Student: What is the starting design, and how does it sit on its target?

The target, an MchS3 family protein from Erwiniaceae: MKWKKIYLPGIIALTSLSVHAPPMNIEKKLASVEVFSMGFNGFIAKKMPEQLIYEEALENKNSDSIFKKVIENPDSTPESKAYAACGLWKKNLLNDINPDEILMKKMVTVLRGDILQRESLGSIIHSIKIHGCH

The starting nanobody, numbered sequentially rather than by an antibody scheme: DVQLVESGGGVVQPGGSLRLSCVASGYSISRFSVGWYRQAPGKEREKVAHIDVNGNTLYADSAKGRFTISRDESKNTVYLQMNSLRPEDTAAYYCRAENYDEGSGYWGQGTLVTVSS

A model of the two together, with the target as the first chain:
């Protein structure tokens, strides 16, 4: 289902030099991230590139719209939706969204320390609502 | 543009080993962080290994201790050494080179690994 969608469009796009190489806007960059990592994780002395993309989106004048579009776009990665939830939380808008049960069960690759772990998007959103996104 | 070609997949018995290769052309692979991903039919894609431009590595807990990612800049190649293979490691394996300063990441076409009990 998700695997088939990603396999078909992504693989076709990656198989030739006719694949799109133009600069991507920040919304598209964010929507494509494959790892959710926030801040200081103890083992990585620096932020992951995906977090830097998130921070650029957060500073954008249209950040609210960007994060809402990422959450609503079915082609956005679950990792990008975790970042978007962080962004909406910082804007006090996270409670305005109601992701469906299918989306809440999608698995997110989360970097904790130096270990890539998998957590449900629902668990991540719940944690953000209670503890924030730091 | 970067082109990536994976190889080294095949059929192996449980407990066996395989070494996957991801050969890059177009640019030096050292300009990119590189990840190995896998996807079994009906399952979500999983990132299993990562090597950054400085050579730092990260692993999924499902792979740590069994898989090793490495880079050989002279061959423009990133490897995934997979040891102690299990039936649940059966999947299509893809490498991805990413440098977000240049836009989207680049994916290989994949190589199939089958661990048959």

Tutor: Every structure and binding outcome here is a computed prediction, not a measurement. The nanobody leans heavily on its framework. Its Y59 and D61 form backbone hydrogen bonds with the target's strand residue L116, which its K47 and L58 also touch. Binder R45 and K64 form salt bridges with target E34 and D114, while Y100 in CDR3 rests on a target helix. This design is our first reference.

Student: The first round is D52E+Y100Q+Y106H. What happens?

Tutor: In the binder, D52 has no steady contact, Y106 grazes target L14, and Y100 lies against target E50 and I53, hydrogen-bonding to E50. The trio ranks far lower, with no reliable pose, and is dropped. Losing the tyrosine ring may matter, but the edits cannot be separated.

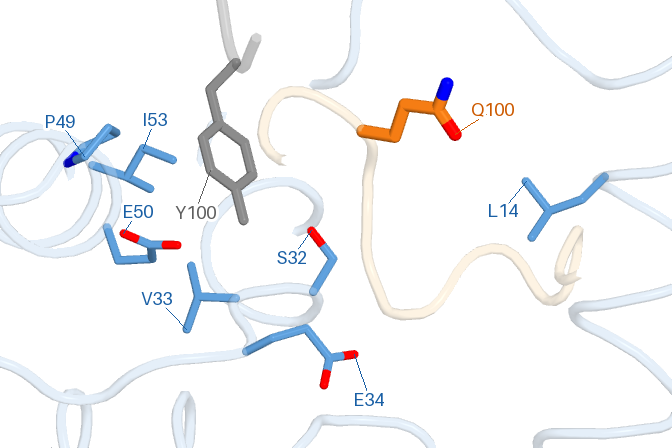
Y100Q near target E50 and I53, with the old side chain gray, the new one orange and target residues blue. Throughout, dashed lines are the polar contacts of just the one model drawn; the text follows the consensus of the predictions, so the two can differ.

Student: What about N56L+S104E?

Tutor: Binder N56 in CDR2 has no stable partner, and S104 in CDR3 only brushes target M24. The pair is predicted to boost binding and becomes the reference. The pose shifts, and L56 packs against target I44, while E104 makes no steady contact. Covering a hydrophobic patch with leucine is a plausible reason, though both edits share the credit.

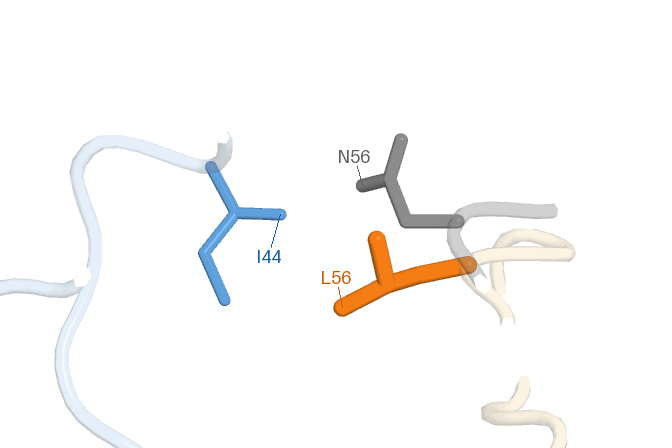
N56L beside target I44.

Student: And Y100F+G103Y, both in CDR3?

Tutor: Binder Y100 now touches target V33, P49, E50 and I53 and hydrogen-bonds to the E34 backbone; G103 skims target M24 and K29. The edits are predicted to be tolerated, without gain, so the reference stays. F100 retains P49, E50 and I53, and Y103 reaches M24, K29 and I53. The added packing may offset the lost hydrogen bond.

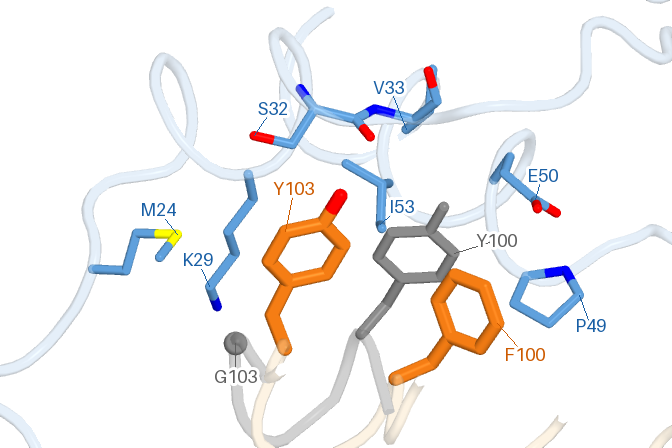
Y100F+G103Y among target M24, K29, P49, E50 and I53.

Student: How does L56E fare?

Tutor: The binder's leucine sits against target I44. Glutamate there is predicted to diminish binding sharply, leaving no dependable pose, and is discarded. A carboxylate is probably costly to strip of water beside a hydrophobic side chain.

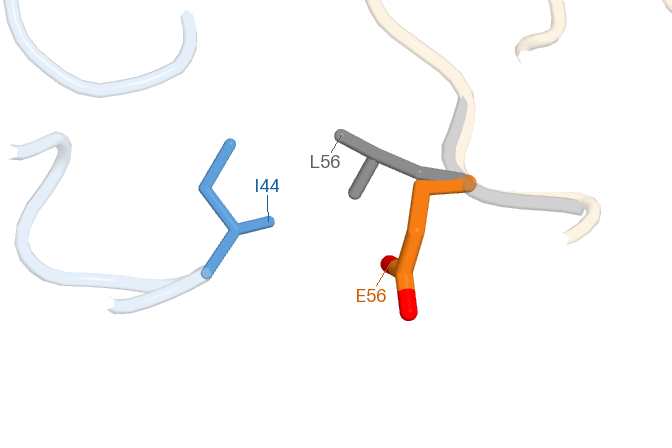
L56E next to target I44.

Student: What does Y100L do?

Tutor: It replaces the binder tyrosine that covers target V33, P49, E50 and I53 and bonds to the E34 backbone. The variant ranks about level and is not kept. L100 still meets P49, E50 and I53. As the pose shifts, binder R96 takes over the salt bridge to target E34 from R45. Hydrophobic bulk seems sufficient at this position, even without a ring.

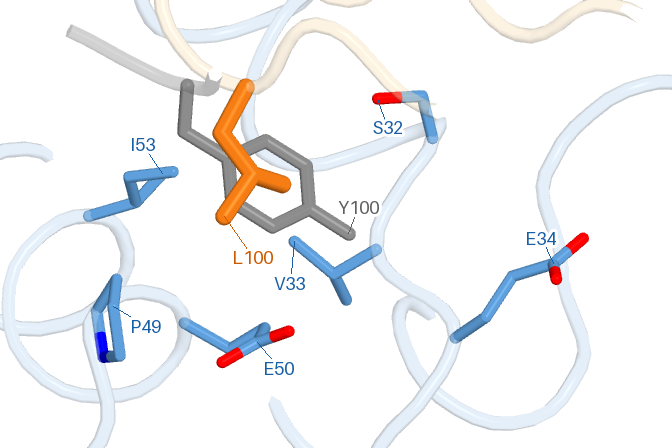
Y100L facing target P49, E50 and I53.

Student: Next is N54D+E98T+D101Q.

Tutor: Binder N54 and D101 lightly touch target K46 and K29 respectively, and binder E98 lies near the likewise negative target E50. This set is predicted to be advantageous and becomes the reference. D54 has no steady contact, T98 grazes target E34, and Q101 hydrogen-bonds to K29. The pose moves, with binder Y37 hydrogen-bonding to E34 and R96 replacing R45 in the salt bridge. Relief of charge repulsion may help, but no edit is isolated.

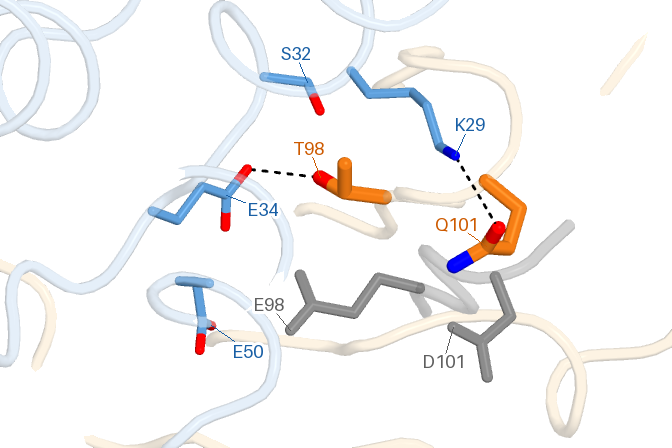
E98T and D101Q near target K29, E34 and E50.

Student: What comes of E102P+G103S?

Tutor: Neither binder residue has a lasting target contact in the reference. The pair ranks lower and is set aside. P102 still has no partner, while S103 touches target M24 and hydrogen-bonds to S32. Those gains don't explain the decline; perhaps proline or the loss of glycine restricts the loop's shape.

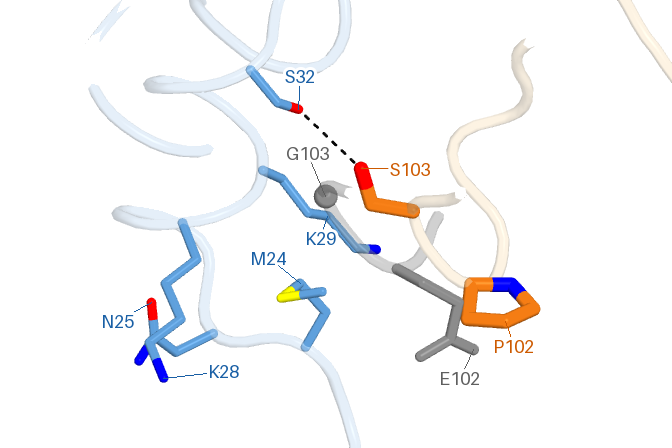
E102P+G103S near target M24 and S32.

Student: And L58W+Y59I in CDR2?

Tutor: Binder L58 nestles against target M48, L111 and L116, and Y59 pairs its backbone with L116. Together the edits are predicted to be severely damaging, with no trustworthy pose, so the reference holds. Tryptophan may be too large for the leucine's place, or isoleucine may disturb the backbone pairing.

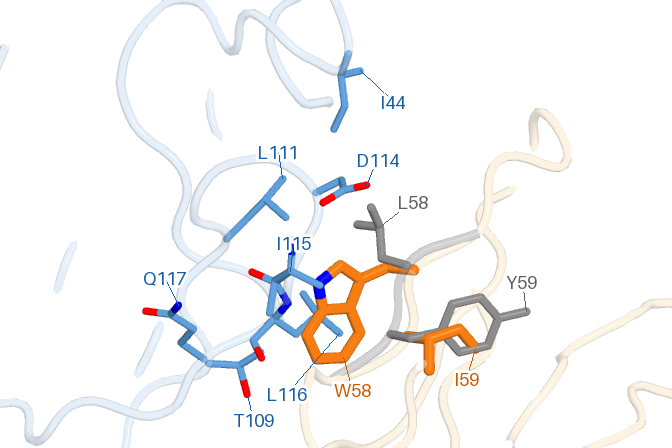
L58W+Y59I beside target L111 and L116.

Student: How about S33V?

Tutor: The binder's S33, in CDR1, makes no steady contact with the target. Valine ranks higher and joins the reference. It has no steady contact either, but binder H50 now packs against target V35. The effect is probably indirect, perhaps through positioning neighboring side chains.

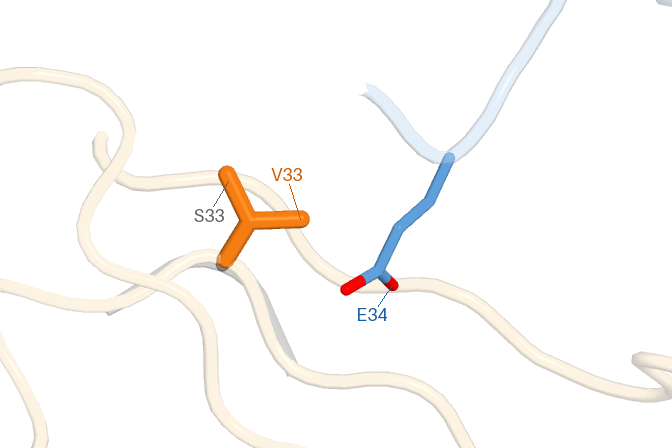
S33V with target E34.

Student: What about the reversion D54N?

Tutor: In the current reference, binder D54 forms a salt bridge with target K46. Predicted binding is essentially unchanged, and D54 stays. N54 has no steady contact, and binder D52 loses its own bridge to K46. These charge pairs apparently add little, perhaps because water competes for them.

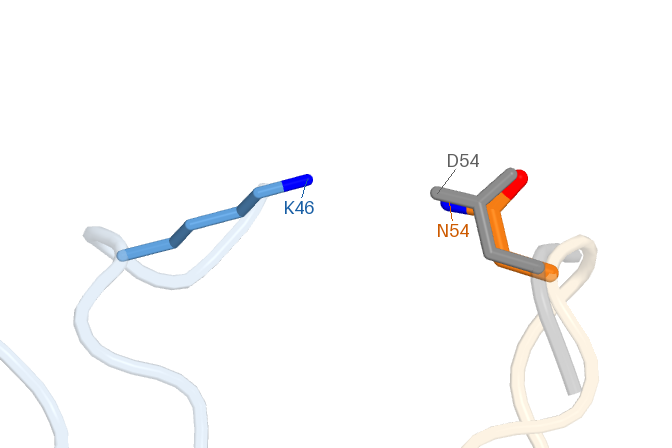
D54N near target K46.

Student: Then comes L58N+Y100W+E102R.

Tutor: Binder L58 contacts target L111 and L116, and E102 brushes target K28. Binder Y100 spans target S32, V33, E50 and I53, with hydrogen bonds to E50 and the E34 backbone. The combination ranks far lower, lacks a reliable pose and is dropped. Asparagine may leave the two target leucines poorly covered, or tryptophan may crowd the helix.

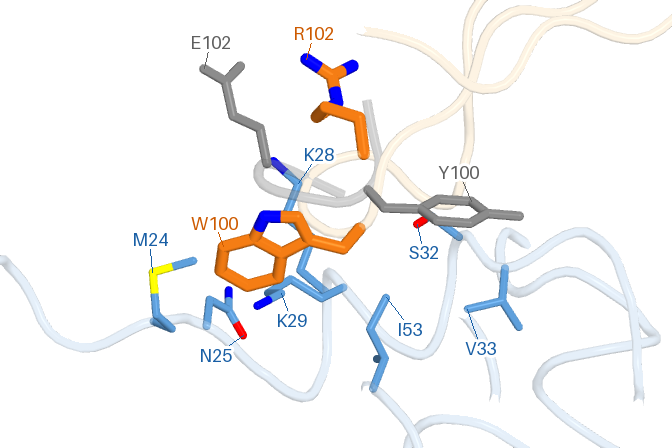
Y100W and E102R near target K28, S32, V33 and I53.

Student: What happens with D52N+Y59F+E102R?

Tutor: Binder D52 pairs with target K46, Y59 bonds to the backbone of target L116, and E102 grazes target K28. These edits are predicted to be tolerated but bring no advance, so the reference stands. N52 touches target P49, F59 preserves the backbone bond, and R102 still only grazes K28. The tyrosine hydroxyl looks dispensable, and E102R seems an unlikely cause of the previous round's drop.

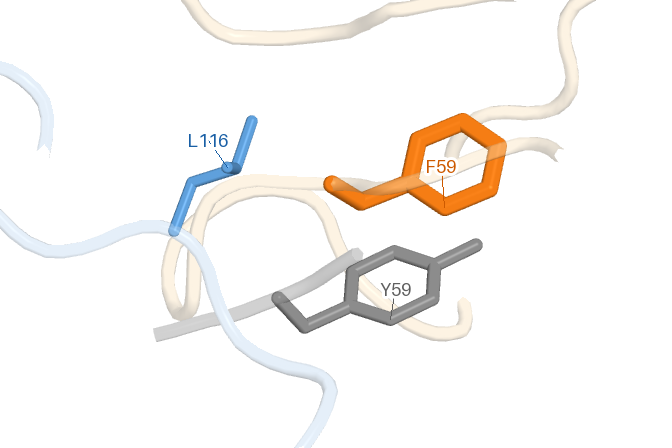
Y59F alongside target L116.

Student: And L56R?

Tutor: The binder's leucine now lies against target I44 and M48. Arginine ranks about the same and is not adopted. It only skims target M48 and L111, and binder D52 loses its bridge to target K46. Close leucine packing therefore seems optional. Arginine's long, flexible chain may carry its charge out to water more easily than glutamate's can.

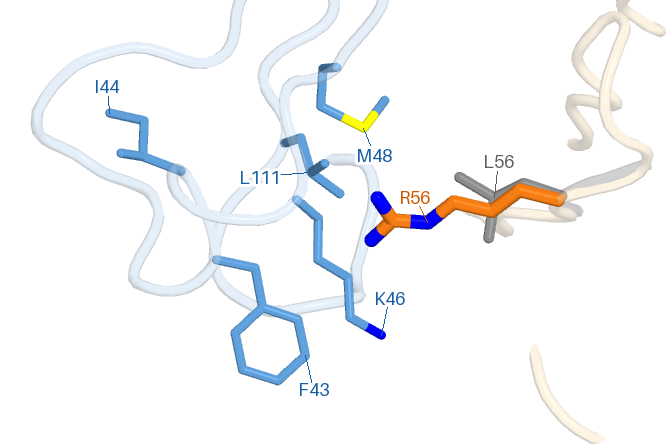
L56R among target I44, K46, M48 and L111.

Student: What does Y59W+G103A give?

Tutor: Binder Y59 holds the backbone bond to target L116, and G103 lightly touches target K28, K29 and S32. The pair is predicted to diminish binding greatly and is not carried forward. W59 keeps the bond and A103 packs against K28, but binder E44, K47 and H50 lose interactions with target M107, E34 and V35, respectively. Either added bulk could be unsettling the wider interface.

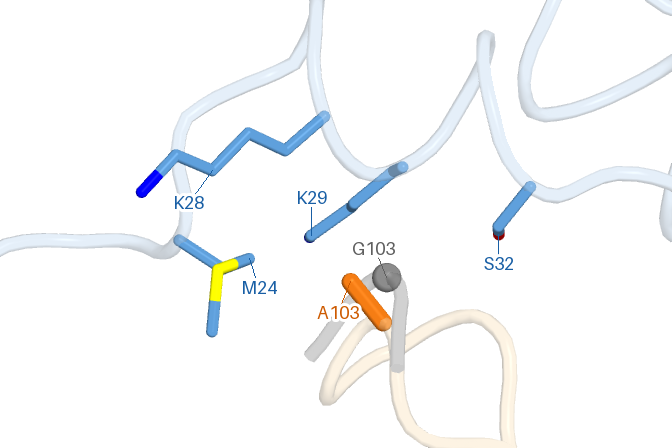
G103A near target K28, K29 and S32.

Student: How does Y59T+Y100A turn out?

Tutor: It changes the binder tyrosine paired with target L116 and the one spread over target S32, V33, E50 and I53. The variant ranks far below the reference, which remains, and no convincing pose emerges. Alanine probably cannot cover the surface that phenylalanine or leucine can, though threonine could also be responsible.

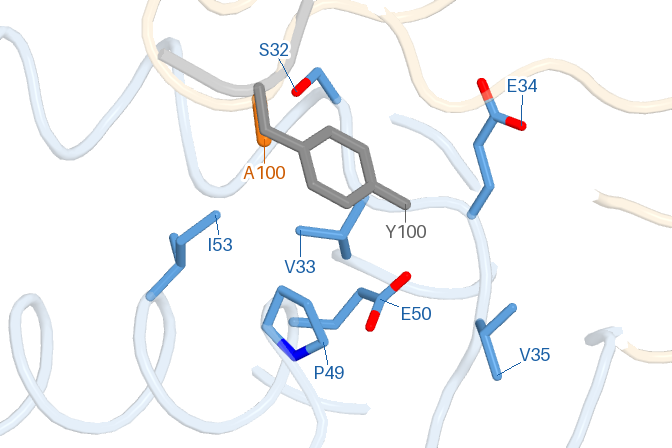
Y100A facing target V33, E50 and I53.

Student: What about G103T?

Tutor: The binder's glycine just brushes target K28, K29 and S32. Threonine is predicted to be highly damaging and is not kept. T103 only grazes target M24, while binder K47 loses its bridge to target E34, H50 loses V35, and L56 loses M48. A side chain branched close to the backbone may distort CDR3. Tyrosine was tolerated here alongside Y100F in an earlier reference, so size alone is an unlikely explanation.

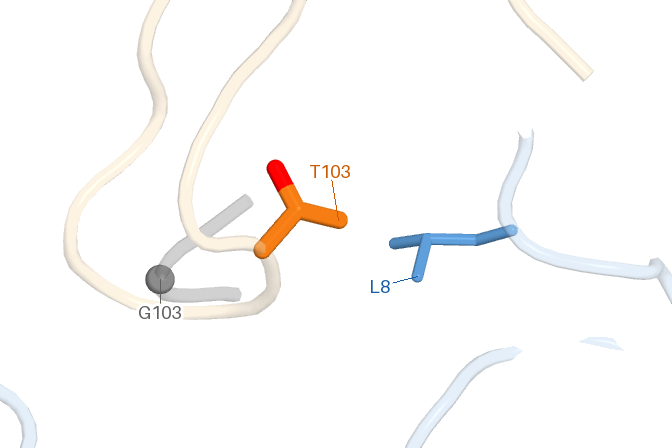
G103T with target L8.

Student: Which design comes out best overall?

Tutor: The one carrying S33V+N54D+N56L+E98T+D101Q+S104E. It ranks far higher than the start, and its predicted interface is confident.

Its sequence: DVQLVESGGGVVQPGGSLRLSCVASGYSISRFVVGWYRQAPGKEREKVAHIDVDGLTLYADSAKGRFTISRDESKNTVYLQMNSLRPEDTAAYYCRATNYQEGEGYWGQGTLVTVSS

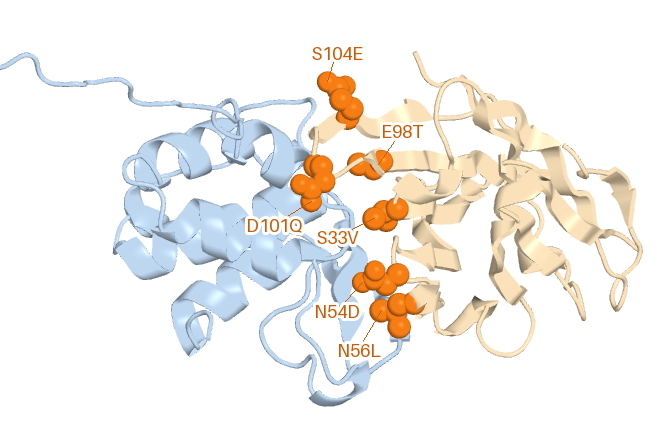
The whole final complex, with the target pale blue, the binder pale orange and side chains that differ from the start as orange spheres.

Student: So what does this target want from a binder?

Tutor: The predictions favor hydrophobic cover in two places. One is target L111 and L116, met by binder L58, with backbone pairing from an adjacent tyrosine or phenylalanine at 59. The other is the helix around target E50 and I53, met by tyrosine, phenylalanine or leucine at binder position 100. Leucine at 56 suits target I44 and M48, though arginine is tolerated, and valine is favored over serine at 33.

Target E34 gathers positive and hydrogen-bonding partners: binder K47, R96, Y37 and T98. Binder E46, K64 and E104 pair with target R118, D114 and K28, although none is tested alone, and the bridges to target K46 appear expendable.

The clearest things to avoid are glutamate at binder position 56 and threonine at 103, where glycine is the safest choice. Replacing L58, putting isoleucine, threonine or tryptophan at 59, and putting glutamine, alanine or tryptophan at 100 also look risky, though that evidence comes only from combined edits.